The target was a protein of the IPExxxVDY family from Fulvivirga. Its site consisted mostly of loops, where lysines and glutamates lay among prolines and leucines, and the binder was a nanobody of 116 residues. All structures and binding effects described here were computed, and none is an experimental finding.

Target sequence: MKKTKLIVDFEYDFELLGITSSAKFHKLCWSINQGLHTHLKKIEDHVAHDKTGRDMLIMNAKHEDESCEIYLYKNKSPDNESQLILPELPHFDYVLKIIGRFQTFASEEVLKQLREVKYIEYIAEISIDKLKSKDNFLH

Starting nanobody sequence: EVQLVESGGGQVETGGSLRLSCQASGSTFDITVMAWFRQRPGKEREFVATIDIELDLITYGSSVKGRFTISRDNAKSTVYLQMNSLKPEDTAVYYCYAYSDDGASWGQGTQVTVSS

The two are predicted to dock like this:
């Protein structure tokens, strides 16, 4: 019989939301956790690569439960402010990545809830199709 | 690759105006975004204004909206920042930014000093 393809048939689908906020990383994490009832926790820096192949270390936090994973990234690298995980949209201070298996986390619903969060000055859905930098968000 | 040169910085009194220019050279055909950032001593660089080259879609930082205007000259791959009603808190090094197929590029920075 055919081998199990659960992992191979698994397509990572994710949505990106851009966030403008003057809040520091930890305060923003806490505020999102209040608004979405999540448990974002800072984890080890995410490693991406700029177009020259140099490592780009990005501060990030993760929430994971049965239905979704959520990551919060700081757009500018704290080690090198010249490096951005989302260089096409430099006006966002943070990027929220949502990976959902179920309809529990639609980006529109998350967007509506996050617009109620005090320290989010602006939030918008980011179209991934045209991002040249979308690989920066893959693991 | 893209190289960026800022000019137009200087010293001005509170309430005054300055116009910054950023001229791009090299592989400018591939530039999709140009922007201005600024950095006060000891602080992180912060976003000031951006323009999407294809759509001419413009976004401003909240602290400068209504006072600063970004514009560009497509023929010369030059972007401008008109800064009006300047305040001492606008004192910073201003950096030009561009994003292209070659990645992100930054200028060397130009100092703006707003005196009381």
């Amino acid at each position: 019989m055919k081998k199990t393809k659960l992992i191979v048939d698994f397509e990572y689908d994710f949505e990106l939301l851009g966030i403008t906020s003057s809040a520091k990383f930890h305060k923003l994490c806490w505020s999102i956790n209040q608004g979405l009832h999540t448990h974002l926790k800072k984890i080890e820096d995410h490693v991406a690569h700029d177009k020259t192949g140099r490592d780009m270390l990005i501060m990030n936090a993760k929430h994971e439960d049965e239905s979704c994973e959520i990551y919060l990234y700081k757009n500018k690298s704290p080690d090198n402010e010249s490096q951005l995980i989302l260089p096409e949209l430099p006006h966002f201070d943070y990027v929220l990545k949502i990976i959902g298996r179920f309809q529990t986390f639609a980006s529109e619903e998350v967007l509506k809830q996050l617009r109620e969060v005090k320290y989010i000055e602006y939030i918008a859905e980011i179209s991934i199709d045209k991002l040249k930098s979308k690989d920066n968000f893959l693991h | 690759e893209v190289q960026l040169v800022e000019s137009g910085g200087g010293q001005v009194e509170t309430g005054g105006s300055l116009r910054l220019s950023c001229q791009a050279s090299g592989s400018t055909f591939d530039i999709t975004v140009m922007a201005w950032f600024r950095q006060r001593p000891g602080k992180e660089r912060e976003f000031v204004a951006t323009i999407d080259i294809e759509l001419d879609l413009i976004t401003y930082g909240s602290s400068v909206k209504g006072r600063f205007t970004i514009s560009r000259d497509n023929a010369k791959s030059t972007v401008y920042l008109q800064m009006n009603s300047l305040k001492p808190e606008d004192t910073a090094v201003y950096y030009c930014y561009a994003y292209s197929d070659d990645g992100a590029s930054w200028g060397q920075g130009t100092q703006v000093t707003v005196s009381s």

Numbering runs sequentially along each chain rather than by an antibody scheme. Initially, binder Val33, Phe37 and Tyr97 surrounded target Pro90, while binder Phe47, Thr50 and Thr59 met target His91. Binder Glu44 formed salt bridges with target Lys74 and Lys76, as did binder Asp101 with target Lys132. Each binder variant was made from, and compared with, the best design so far, called the parent.

With Val33Ala in CDR1 and Gly103Pro in CDR3 in place, predicted binding fell sharply. Val33 had rested against target Glu88 and Pro90, whereas Gly103 had only grazed target Lys51. The variant could not be placed reliably, so lost packing and a stiffened CDR3 were only possible explanations.

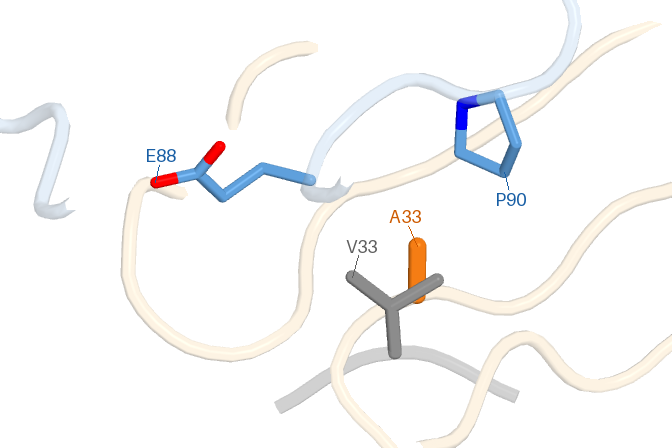
Val33Ala beside target Glu88 and Pro90, with the old side chain in gray, the new one in orange and target residues in blue. Only one of the repeated predictions is pictured each time, with dashes for its possible hydrogen bonds; the text follows the consensus of the predictions, so the two can differ.

The computed verdict on Thr59His in CDR2 and Tyr97Arg in CDR3 was greatly reduced binding. Thr59 had contacted target His91, and Tyr97 had hydrogen-bonded to the backbone of target Pro87 while lying against Pro90. No dependable pose emerged, but a flexible cation may have substituted poorly for the tyrosine ring.

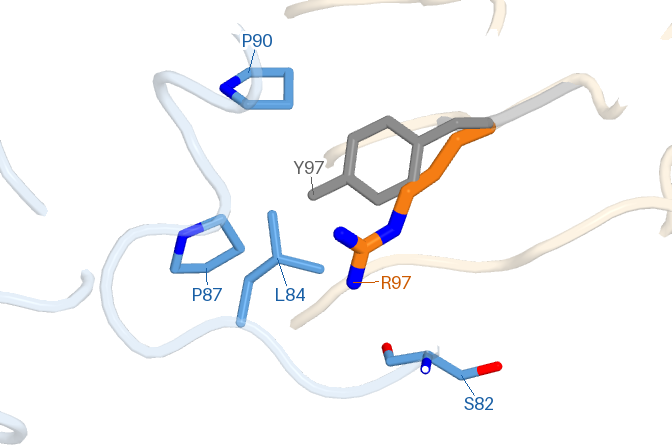
Tyr97Arg overlaid on the parent's pose, with target Ser82, Leu84, Pro87 and Pro90.

Val33Thr, together with Leu55Phe in CDR2, left the modelled hold on the target tighter. Leu55 had made no lasting contact, but Phe55 settled against target Leu89, Ile126, Lys130 and Leu131, whose aliphatic surfaces plausibly suited a broad nonpolar ring. Thr33 still met target Glu88, though not Pro90, and binder Glu44 lost both salt bridges. Both changes were carried forward in the new parent.

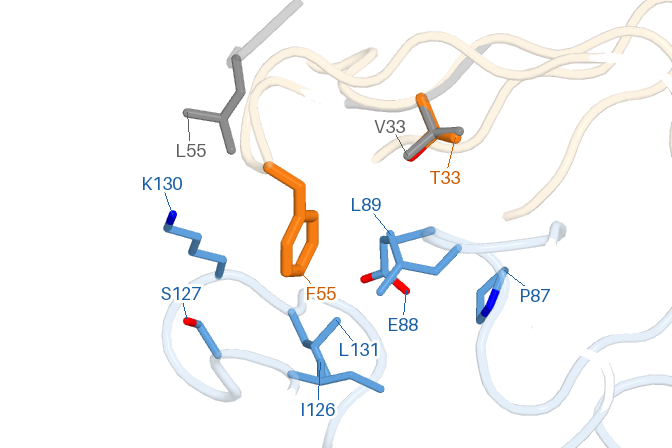
Leu55Phe and Val33Thr, with the old binder overlaid on the new pose, near target Glu88, Leu89, Ile126, Lys130 and Leu131.

With Tyr97Ile and Gly103Tyr, the predicted association seemed to deteriorate severely. Isoleucine could not supply the hydrogen bond from Tyr97 to target Pro87, and tyrosine added bulk near target Lys51. Either might have mattered, but the variant's placement was uncertain.

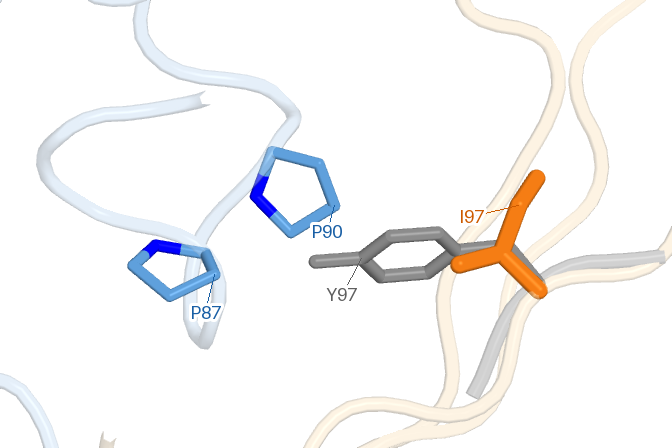
Tyr97Ile overlaid on the parent's pose, with target Pro87 and Pro90.

With Glu54Leu and Leu57Gln in CDR2, predicted binding fell. Both positions stayed peripheral, near target Lys130 and His91 respectively. However, binder Phe55 lost target Ile126 and binder Tyr99 lost target Lys132, suggesting an indirect cost.

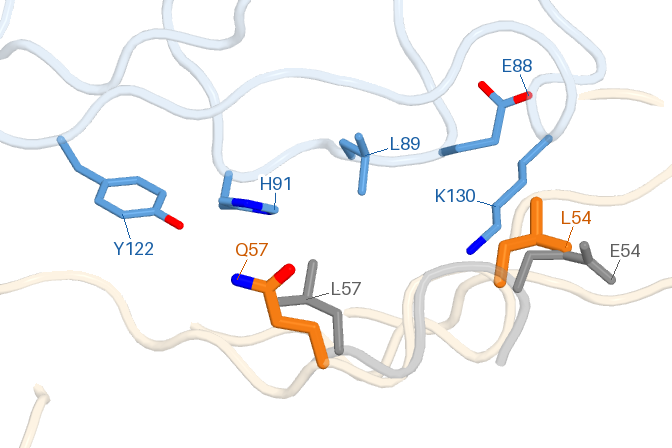
Glu54Leu and Leu57Gln near target Glu88, Leu89, His91, Tyr122 and Lys130.

The modelled verdict on Phe55Leu, paired with Tyr99Phe in CDR3, was much weaker binding. Phe99 kept the tyrosine's contacts with target Pro87, Glu88 and Lys132, whereas Leu55 disengaged from the patch around target Leu89. This pointed toward position 55, although the missing hydroxyl at 99 could also have contributed.

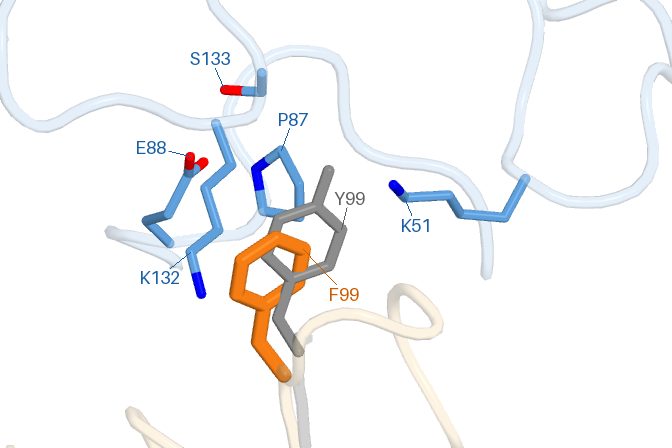
Tyr99Phe near target Pro87, Glu88 and Lys132.

Phe55Val and Tyr97Thr left the computed hold far looser. Small branched residues replaced two rings, one that had covered the target's Leu89 patch and one that had reached target Pro87. They were probably too short for those roles, though no reliable pose showed this.

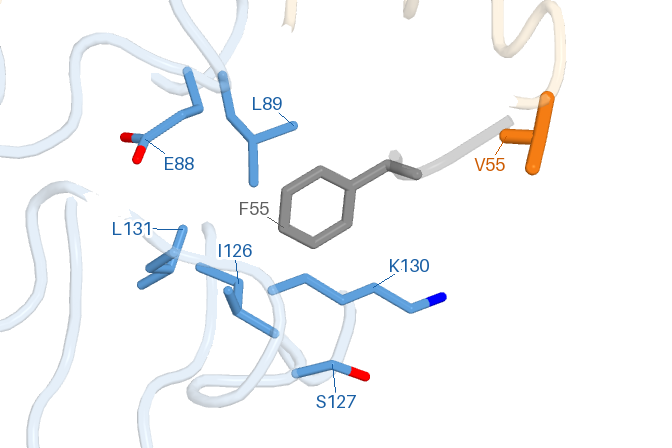
Phe55Val overlaid on the parent's pose, with target Leu89, Ile126, Lys130 and Leu131.

With Phe55Tyr and Leu57Val, the modelled association seemed to deteriorate greatly. Neither new residue kept a stable target contact. Tyrosine differs from phenylalanine only by a hydroxyl, which may have been hard to accommodate against the largely nonpolar patch.

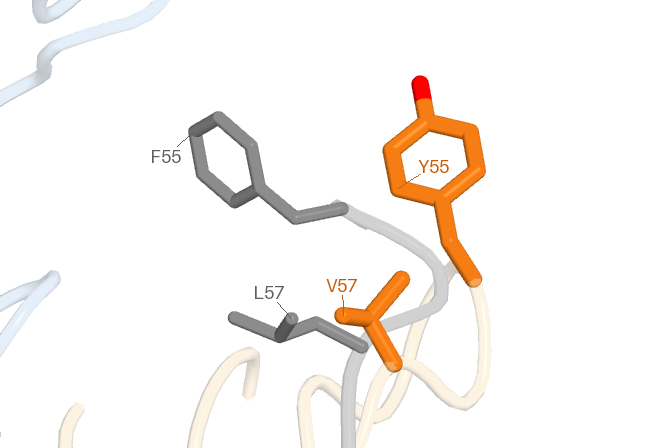
Phe55Tyr and Leu57Val, with the old binder overlaid on the new pose and no target residue near enough to draw.

With Phe55Tyr and Gly103Arg in place, predicted binding dropped steeply. Tyr55 again failed to engage, and Arg103 merely brushed target Thr52. The recurrence alongside a different second change strengthened the inference that the hydroxyl was unwelcome.

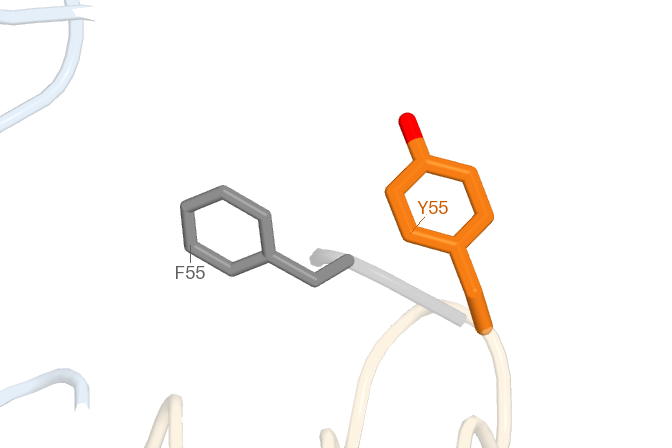
Phe55Tyr, with the old binder overlaid on the new pose and no target residue within drawing range.

For Thr32Gln in CDR1 and Tyr99Gln, the computed verdict was greatly reduced binding. Both original residues had lain against target Lys132, and neither glutamine did: Gln32 met target Glu88 instead, while Gln99 retained Pro87 and Glu88. Lost packing around the lysine was a plausible cause.

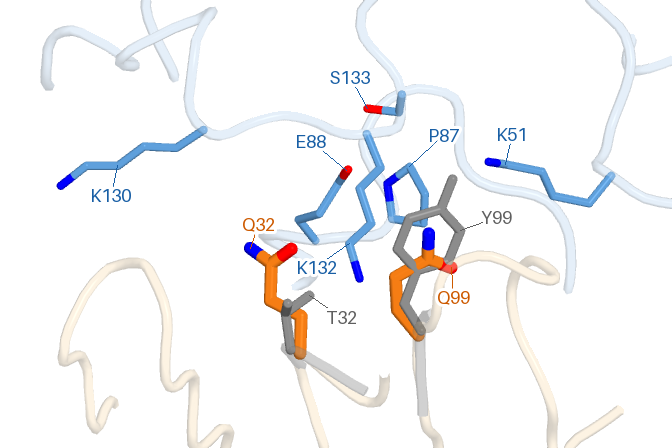
Tyr99Gln and Thr32Gln near target Pro87, Glu88 and Lys132.

Thr33Tyr, with Ser100Gln in CDR3, left the predicted hold much looser. Thr33 had sat against target Glu88, and Ser100 had skimmed target Lys132. A large ring at 33 may have crowded the interface, but no trustworthy pose was obtained.

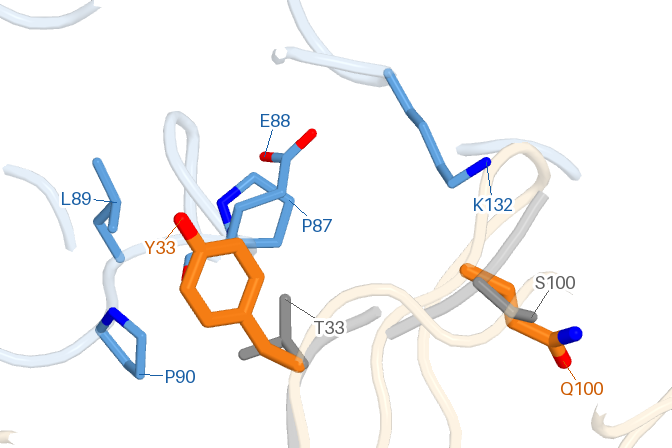
Thr33Tyr and Ser100Gln overlaid on the parent's pose, with target Glu88, Pro90 and Lys132.

With Glu54His and Leu57Asp, the computed association seemed to worsen sharply. Glu54 had lightly touched target Lys130, and Leu57 target Leu89 and His91. The variant had no well-defined pose, although a carboxylate near Leu89 could have been costly to desolvate.

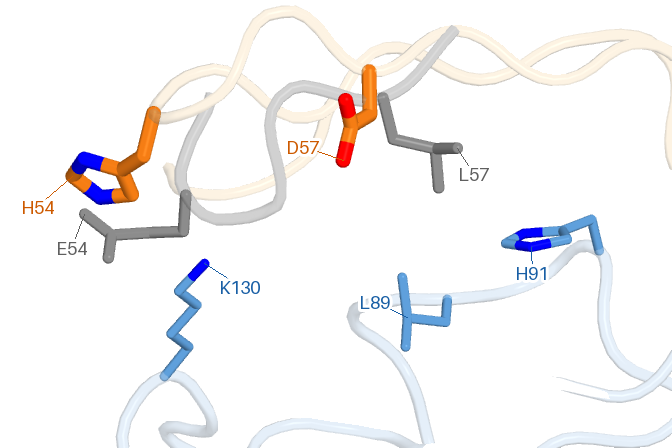
Leu57Asp and Glu54His overlaid on the parent's pose, with target Leu89, His91 and Lys130.

With Thr32Tyr and Phe55Val in place, modelled binding fell far below the parent's. Tyr32 preserved contact with target Lys132, but binder Asp101 lost its salt bridge to that lysine, and Val55 did not hold the Leu89 patch. Both losses probably mattered.

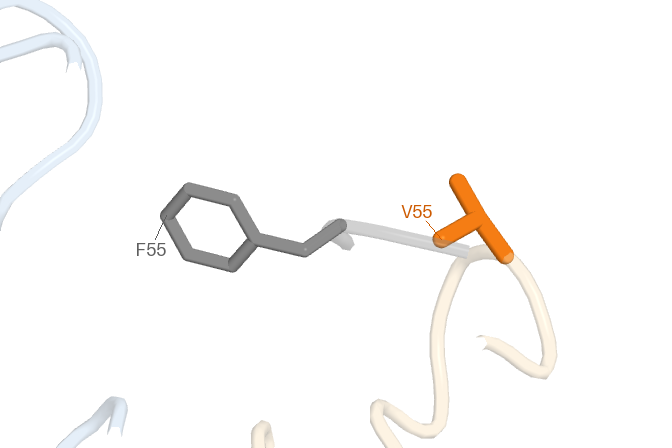
Phe55Val, with the old binder overlaid on the new pose and no target residue close enough to show.

The predicted verdict on Asp102Gly and Gly103Leu in CDR3 was essentially unchanged binding. Position 102 remained marginal, while Leu103 gained packing against target Lys51 and Thr52. This may have been offset by packing lost at target Ile126 and Lys132, and the parent was retained.

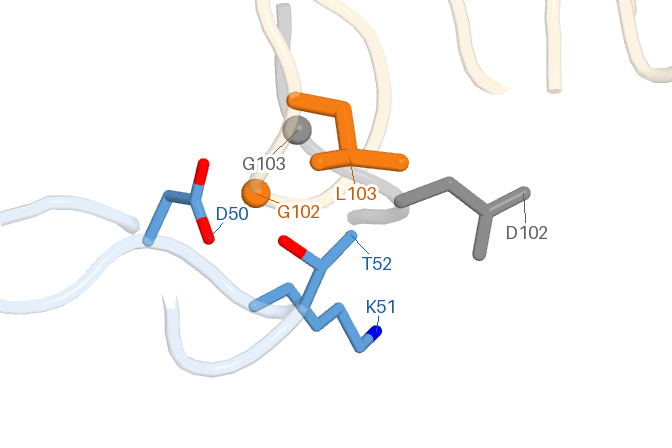
Gly103Leu and Asp102Gly near target Asp50, Lys51 and Thr52.

Phe55Ile and Ser100Leu left the modelled hold far weaker. Ile55 only grazed target Leu89, and Leu100 lost the serine's faint contact with target Lys132. Hydrophobicity alone appeared insufficient at 55 without the reach and flat face of the ring.

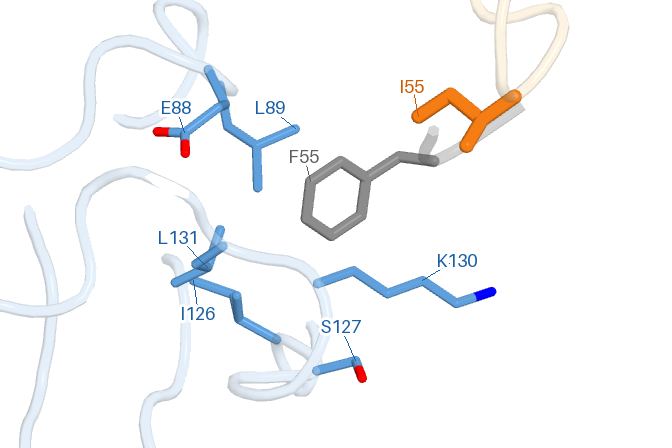
Phe55Ile near target Leu89, Ile126, Lys130 and Leu131.

With Thr33Val and Ser100Ile, the predicted association seemed to decline steeply. Position 33 exchanged target Glu88 for Pro90, and Ile100 made no persistent contact. Binder Phe55 lost target Leu89 and Ile126, suggesting that its seating depended on residues elsewhere.

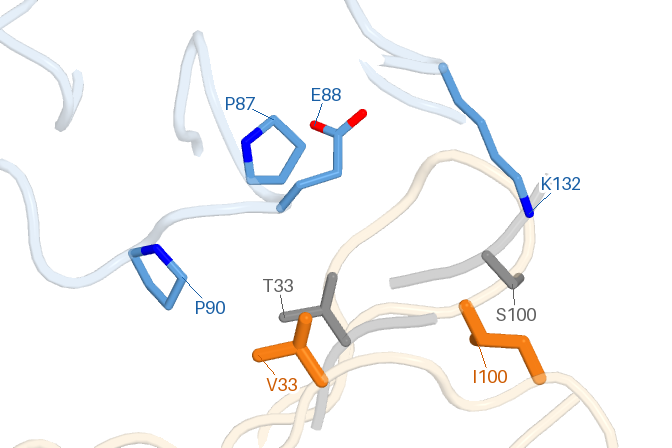
Thr33Val and Ser100Ile near target Pro87, Glu88, Pro90 and Lys132.

With Asp30Gly in CDR1 and Gly103Glu in place, computed binding fell. Gly30 gave up a glancing contact with target Lys132, and Glu103 lay against target Lys51 without forming a salt bridge. Packing on target Ile126 and Lys132 diminished, but it had also done so in the neutral Asp102Gly and Gly103Leu variant, so the contacts did not clearly explain the decline.

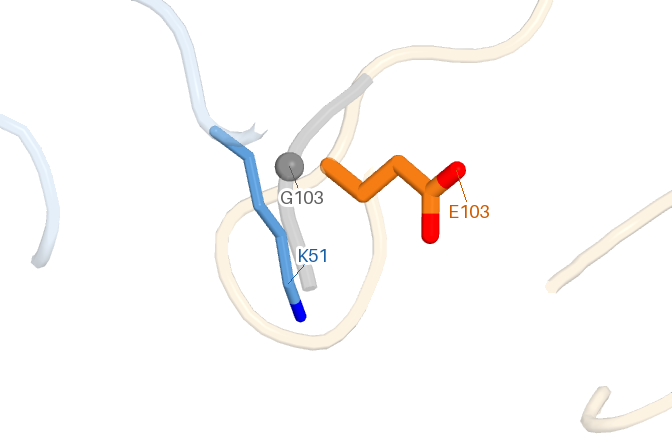
Gly103Glu beside target Lys51.

The modelled verdict on Thr32Glu and Glu54Val was improved binding. Where Thr32 had simply rested against target Lys132, Glu32 formed a salt bridge with it, despite lying close to the like-charged target Glu88. Val54 packed against target Lys130, which Glu54 had scarcely reached. The gain could have come from pairing with the charge of one lysine, covering the hydrocarbon stem of the other, or both. Both changes were carried forward.

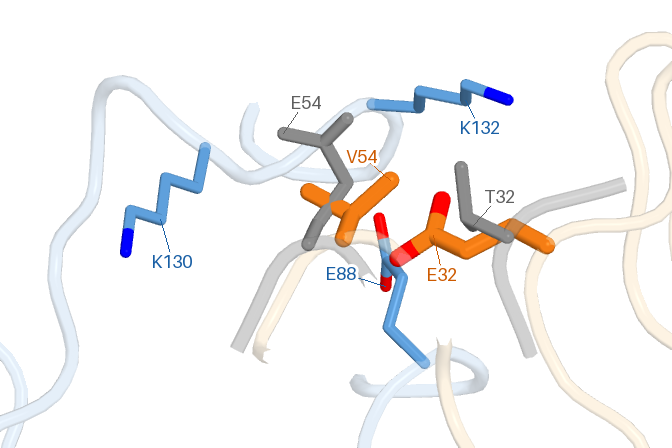
Thr32Glu and Glu54Val near target Glu88, Lys130 and Lys132.

This variant was the best overall. It carried Thr32Glu, Val33Thr, Glu54Val and Leu55Phe, had a confidently modelled interface, and was predicted to bind far better than the starting nanobody.

Final nanobody sequence: EVQLVESGGGQVETGGSLRLSCQASGSTFDIETMAWFRQRPGKEREFVATIDIVFDLITYGSSVKGRFTISRDNAKSTVYLQMNSLKPEDTAVYYCYAYSDDGASWGQGTQVTVSS

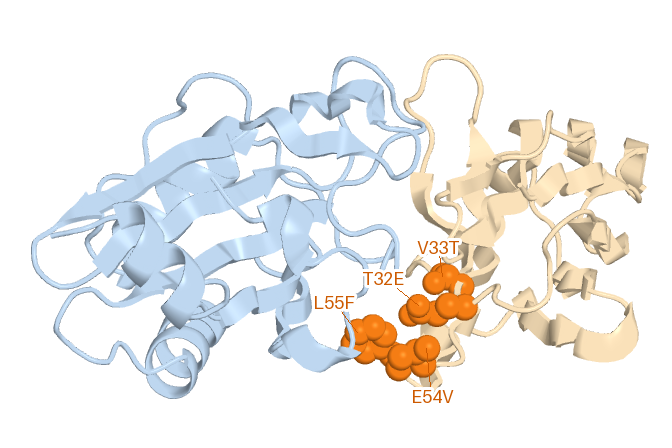
The final complex, with the target in pale blue, the binder in pale orange and side chains that differ from the start as orange spheres.

Taken together, the predictions favored a binder that enclosed the target loop from Pro87 to His91 and extended to target Lys130 through Lys132. On the binder, this meant phenylalanine at 55 for the aliphatic patch, tyrosine at 97 for the backbone of target Pro87, and an aromatic ring at 99 against target Pro87, Glu88 and Lys132. Acidic residues at binder positions 32 and 101 paired with that lysine, while compact threonine at 33 and nonpolar valine at 54 added packing. Binder Phe37 and Phe47 covered target Pro90, and binder Arg45 and Trp106 hydrogen-bonded to target Ser82, although these framework residues were never varied. The predictions disfavored variants with aliphatic residues or tyrosine at 55, replacements of Tyr97, glutamine at 99, alanine or tyrosine at 33, polar residues at 57, or larger residues at 100, and added contact at 103 brought no evident benefit. Because every variant carried two changes, these preferences for individual positions remained inferences.